Designing a minibinder for a DUF3291 domain-containing protein

The target, a DUF3291 domain-containing protein from Actinomycetes: MSGEYHLAQANILYAVDSLKSETLADFHELALKIDAMARAAPGFVFRLESLFDLPEDPYMLNISVWEDMATLREFTYRGEHAGSLRIRRKWFKPPRGAPSVLWWLPVGSLPDVGESMARLDLLNAKGPTQEAFTFRRAFPPPVTGKD

The starting binder: MRRYPFESEAERRADELIDRLVERLGLSSEDDSRLEAFFMASGGFAERLFAGAREAIEDLKEFVEYILNRSPERARNREELMRIFEELLREARQ

The predicted pose of the binder on its target:
């Protein structure tokens, strides 16, 4: 069996107001640009932005899949994102737990909201492990034939 | 357990600064992740920080204060821990 894996990433953003509010309008314009840049970046495989406009606790979950760590890091570090912290505070509350999580995903699989939230929960509960980690505390892909 | 090569000197310096902050301020693994995400959220933040851009310095300062205030124990020691932060930032910017 091939030992090929893609790198999955998810990040969670808690909004200061309804995702449909005028307050978030500028962010949605930026989000369209970010989505286009991700889809055009070397190593891009998949992206899903999920919006949960709950009355008291609106949030977004961004999920993406990349061919490897290097391509995700390149996009993340060089990509134009939400700008400075002052601009981000216009739209988002400070992160509650770990703001993002990485995990290895078998080629041919795609993550969904459920799996992505479970990986984030695992990172929050145990810290970085082979199953859920961060750029600074990363793990190599699983050994061939497992999982 | 593994670190990937840095794309720039600023990224390397930022990674080293985060290591020192986590160690010296007694921060959690969760806080390590918060700092990582903070530096990655804005393209060129590390570059602006190490170039001395005042807005970047103030943004990091505010974020570290937020992190410290999440723990009652660290909040109680905030004055001392912020002094340590200022020292580490000063050293990292040289």
């Amino acid at each position: 069996m091939s030992g090929e894996y893609h790198l999955a990433q998810a990040n969670i953003l808690y909004a200061v107001d309804s995702l449909k509010s005028e307050t978030l309008a500028d962010f949605h314009e930026l989000a369209l640009k970010i989505d286009a840049m991700a889809r055009a970046a070397p190593g891009f495989v998949f992206r899903l932005e999920s919006l949960f406009d709950l009355p008291e606790d609106p949030y977004m979950l961004n999920i993406s899949v990349w061919e490897d760590m290097a391509t995700l890091r390149e996009f993340t570090y060089r990509g134009e994102h939400a700008g400075s912290l002052r601009i981000r505070r216009k739209w988002f509350k400070p992160p509650r737990g770990a703001p993002s999580v990485l995990w290895w995903l078998p080629v041919g699989s795609l993550p969904d909201v459920g799996e992505s939230m479970a990986r984030l929960d695992l990172l929050n509960a145990k810290g970085p492990t082979q199953e859920a980690f961060t750029f600074r505390r990363a793990f190599p892909p699983p050994v061939t034939g497992k999982d | 357990m593994r670190r990937y090569p840095f794309e720039s000197e600023a990224e390397r310096r930022a990674d080293e600064l985060i290591d020192r902050l986590v160690e010296r301020l007694g921060l959690s693994s969760e806080d390590d992740s918060r700092l990582e995400a903070f530096f990655m959220a804005s393209g060129g933040f590390a570059e602006r920080l190490f170039a001395g851009a005042r807005e970047a310095i103030e943004d990091l300062k505010e974020f570290v204060e937020y992190i410290l205030n999440r723990s009652p124990e660290r909040a109680r020691n905030r004055e001392e821990l912020m002094r340590i932060f200022e020292e580490l930032l000063r050293e990292a910017r040289q």

Every structure and binding outcome here is a computational prediction rather than a measurement.

Does predicted binding go up, go down or stay flat with E to R at position 7 and R to P at position 34? Down, sharply. Binder E7 loses its salt bridge to target R78, R34 loses its hold on the target's P95–P99 loop, and no reliable complex emerges. Proline may disrupt the binder's second helix, but either substitution could be responsible.

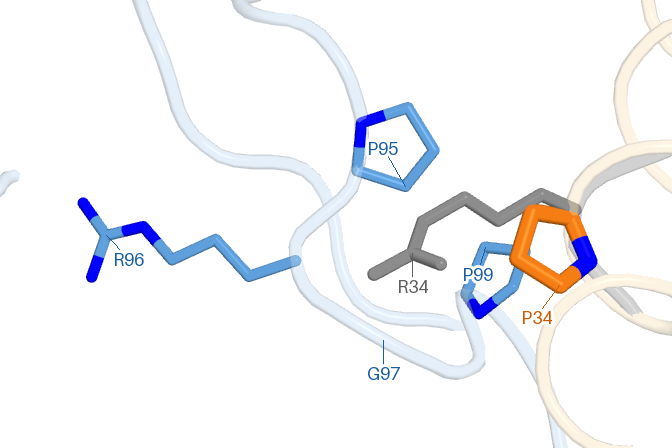
R to P at position 34 near target P95, R96, G97 and P99, with the old side chain gray, the new one orange and the target blue. Each close-up shows one of several predicted models, with close polar atoms joined by dashes; the discussion ignores those that don't recur across predictions.

Does S to I at position 42 make the binder stick better? No, predicted binding is much worse. Binder S42, in a loop, hydrogen-bonds to the backbone of target G83, and the mutant has no dependable placement. Isoleucine lacks the hydroxyl and may be too bulky here.

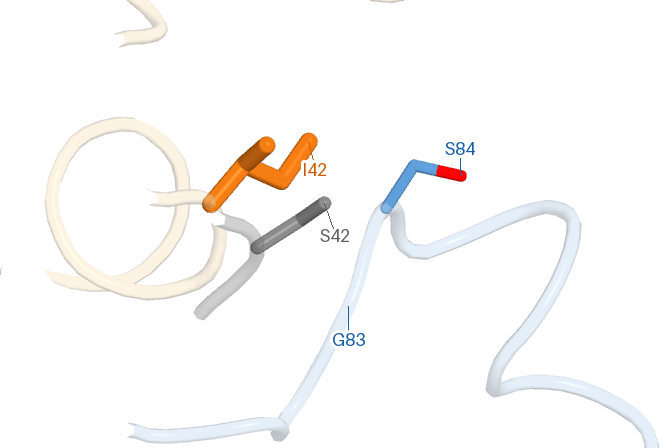
S to I at position 42, with target G83 and S84.

Does the binder gain or lose affinity with D to G at position 15? It is predicted to lose a great deal. Binder D15, in the first helix, forms a salt bridge with target R136. Glycine removes the charge and may loosen the helix, which could explain why the docking becomes uncertain.

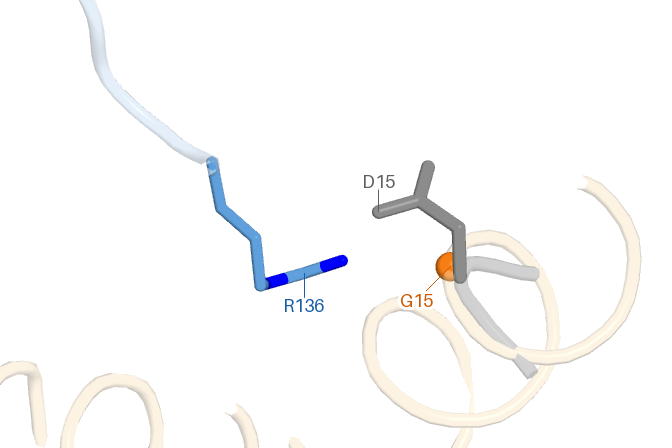
D to G at position 15, with target R136.

Do I to D at position 18 and E to D at position 30 strengthen or weaken the complex? They weaken the modelled complex greatly. In the baseline, binder I18 rests against target R136 and E30 against target G97, while the mutant cannot be placed reliably. Lost nonpolar packing or shorter reach could be the cause.

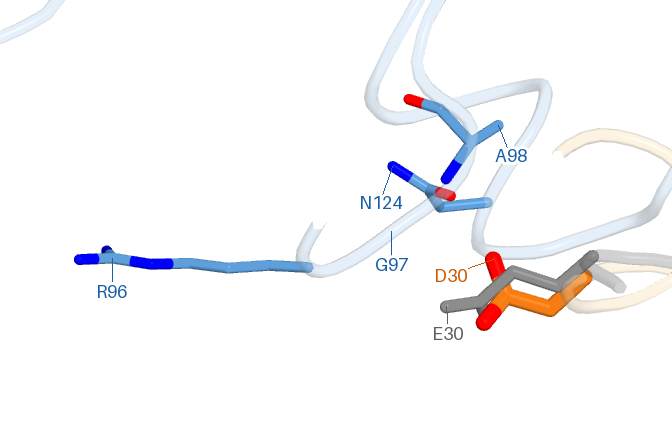
E to D at position 30, overlaid on the earlier pose, with target R96, G97, A98 and N124.

How would you rate E to R at position 36? Very harmful, according to the prediction. Binder E36, in the second helix, lies against target F135 and R136 and hydrogen-bonds to their backbone. Arginine cannot accept such bonds and brings positive charge to an already positive loop, plausibly explaining why no convincing complex forms.

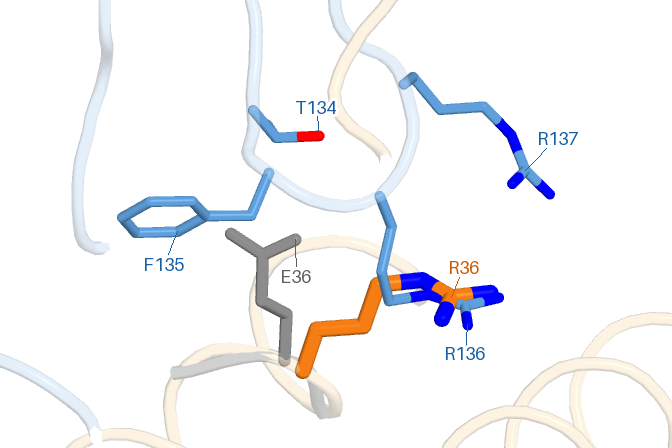
E to R at position 36, overlaid on the earlier pose, with target T134, F135, R136 and R137.

What happens to affinity with A to G at position 41? Predicted affinity holds steady. Binder A41 leans on target R88, whereas glycine only grazes it and target H81, A82 and G83. Elsewhere, binder R3 gains a hydrogen bond to the backbone of target R136. The methyl group apparently contributes little, and the baseline stays.

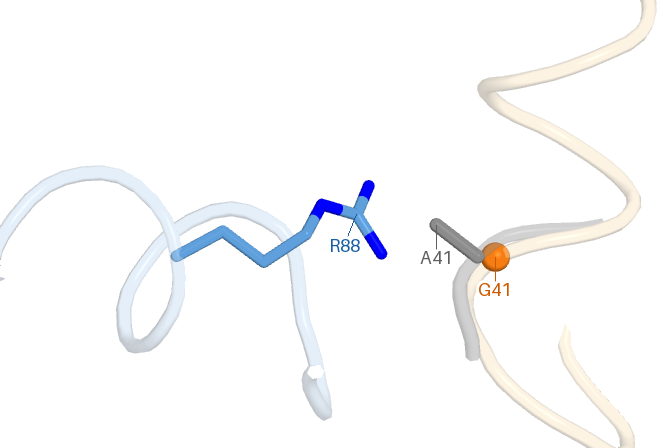
A to G at position 41, with target R88.

Is binding up, down or flat with E to Y at position 36? Far down in the prediction. The hydrogen bonds from binder E36 to the backbone of target F135 and R136 give way to an uncertain arrangement. Since uncharged tyrosine fares badly too, the loop probably needs the carboxylate itself.

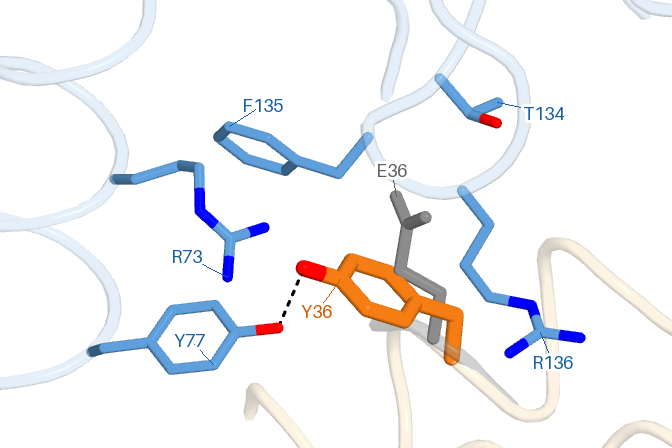
E to Y at position 36, with target R73, Y77, T134, F135 and R136.

Do E to N at position 7 and S to A at position 33 help the binder stick? Yes, predicted binding improves, and this mutant becomes the baseline. Binder N7 sits against target Y77, giving up both the salt bridge to target R78 and an unfavorable closeness to target E74. Binder A33 keeps serine's contact with target A98 and may steady its helix. Binder S8 now hydrogen-bonds to target Y77, which binder E11 and M40 leave, and E11 pairs with target R73. Neither substitution can be credited alone.

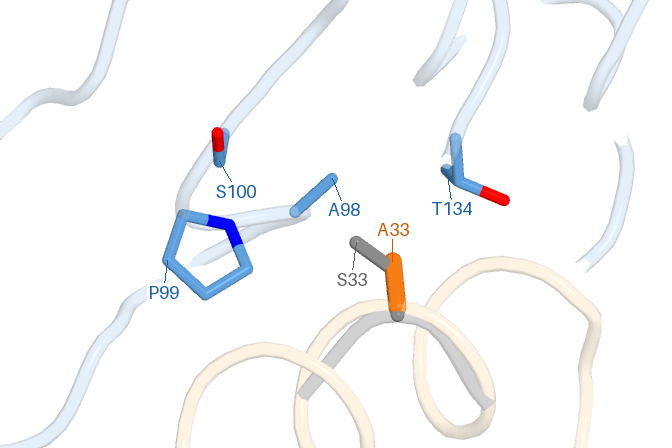
S to A at position 33, with target A98, P99, S100 and T134.

Does R to H at position 34 gain or lose affinity? Neither; predicted affinity is about the same, and arginine stays. Binder H34 still touches target P95 and P99, while the hydrogen bond moves from the backbone of target R96 to that of G97. This loop seems not to require arginine.

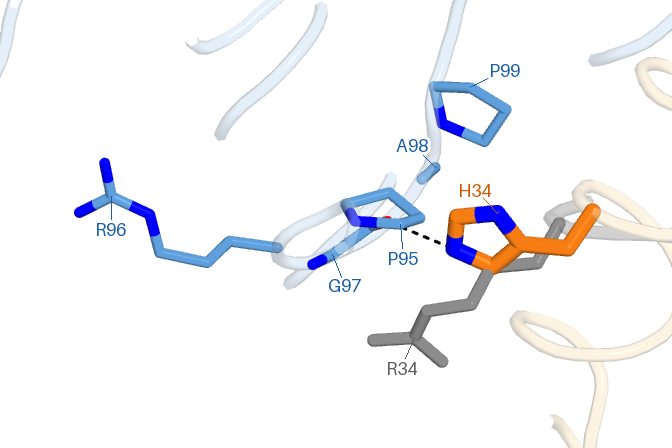
R to H at position 34, with target P95, R96, G97, A98 and P99.

Does D to A at position 32 strengthen or weaken the complex? It is predicted to weaken it severely. Binder D32, in the second helix, forms salt bridges with target R136 and R137. Alanine cannot, and the mutant finds no trustworthy position, suggesting that this pairing anchors the binder.

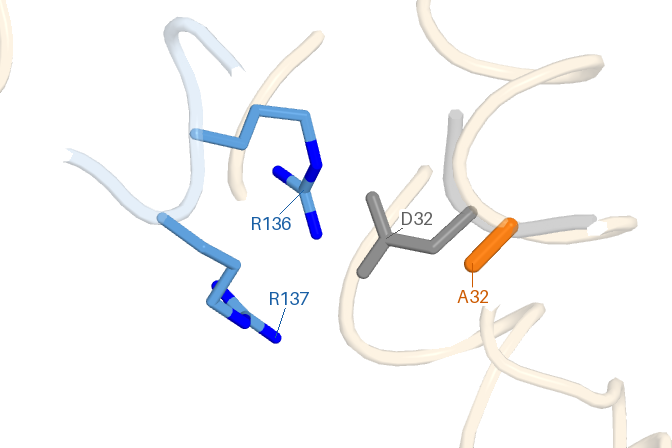
D to A at position 32, overlaid on the earlier pose, with target R136 and R137.

How would you rate A to R at position 41? Beneficial, the prediction suggests, and it joins the baseline. Binder R41 keeps alanine's backbone hydrogen bond to target R88, but also hydrogen-bonds to Q9 and contacts N11 and T76 of the target. Binder E11 and M40 return to target Y77. A long side chain with a polar tip apparently reaches a site that alanine and glycine leave empty.

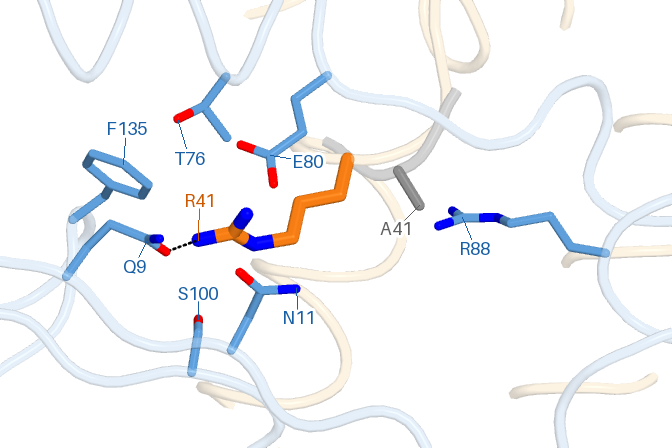
A to R at position 41, with target Q9, N11, T76, E80, R88, S100 and F135.

What happens to affinity with E to R at position 30? It holds roughly steady in the model, so glutamate remains. The binder side chain trades contact with target G97 for contact with target N124. Neither residue forms a salt bridge, which may be why reversing the charge matters little.

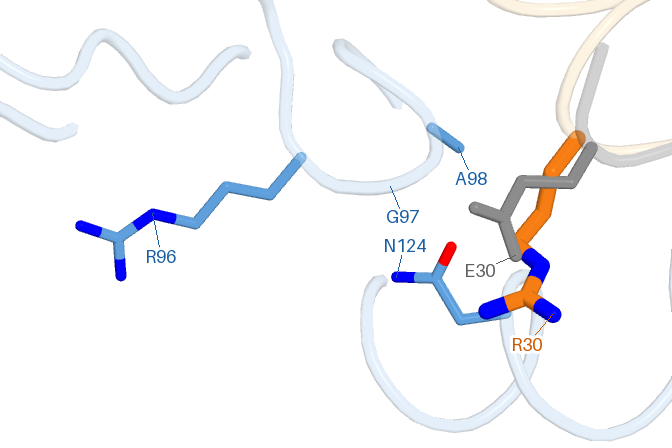
E to R at position 30, with target R96, G97, A98 and N124.

Is binding up, down or flat with G to E at position 43 and E to R at position 58? Predicted binding is steeply down. Binder G43, in a loop, only brushes target Y77 and H81, but E43 presses against the like-charged target E80. Binder R58 loses glutamate's faint contact with target R86, and binder M40 leaves target Y77. Repulsion is plausible at either position, and their effects cannot be separated.

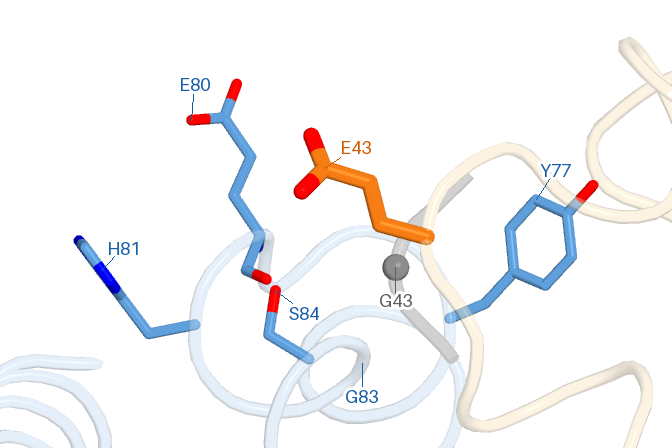
G to E at position 43, with target Y77, E80, H81, G83 and S84.

Do E to K at position 11 and D to E at position 32 make the binder stick better? No, predicted binding is far worse. Binder E11 pairs with target R73, and D32 with target R136 and R137, but the mutant's placement is unresolved. Lysine may repel R73, or the longer acid may fit poorly at position 32.

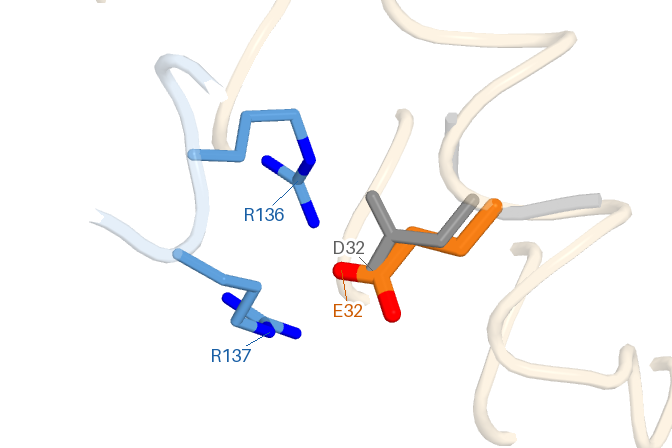
D to E at position 32, overlaid on the earlier pose, with target R136 and R137.

Does the binder gain or lose affinity with R to M at position 34? It gains predicted affinity, and the substitution is kept. Binder M34 retains contact with target P95, G97 and P99 but gives up the hydrogen bond to the backbone of target R96. A flexible nonpolar chain probably suits these proline rings better than the more polar arginine or histidine.

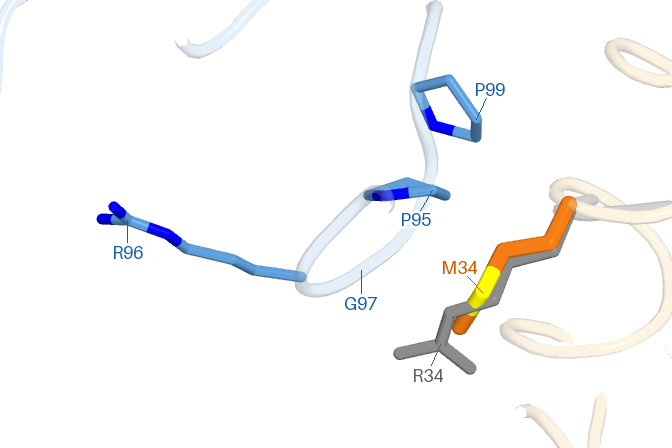
R to M at position 34, with target P95, R96, G97 and P99.

The best design carries N7, A33, M34 and R41, and is predicted to bind far better than the starting binder: MRRYPFNSEAERRADELIDRLVERLGLSSEDDAMLEAFFMRSGGFAERLFAGAREAIEDLKEFVEYILNRSPERARNREELMRIFEELLREARQ

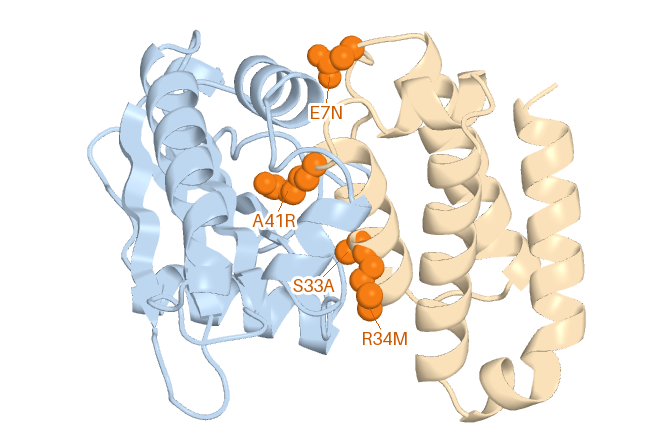
The whole final complex, target pale blue and binder pale orange, with side chains that differ from the start as orange spheres.

The predictions favor an acidic cluster around target R136 and R137: binder D15 and D32 for salt bridges, and E36 for hydrogen bonds to the neighboring target backbone. They favor methionine at position 34 against the target's proline-rich loop, arginine at 41 reaching target Q9, and a small polar serine at 42. Binder N7 beside target Y77 and A33 beside target A98 are supported as a pair, while position 30 accepts either charge. The predictions argue against removing the anchoring acids or putting a bulky nonpolar residue at 42. Less certainly, since these came in paired substitutions, they discourage proline at 34 and like charges facing target R73, E80 or R86.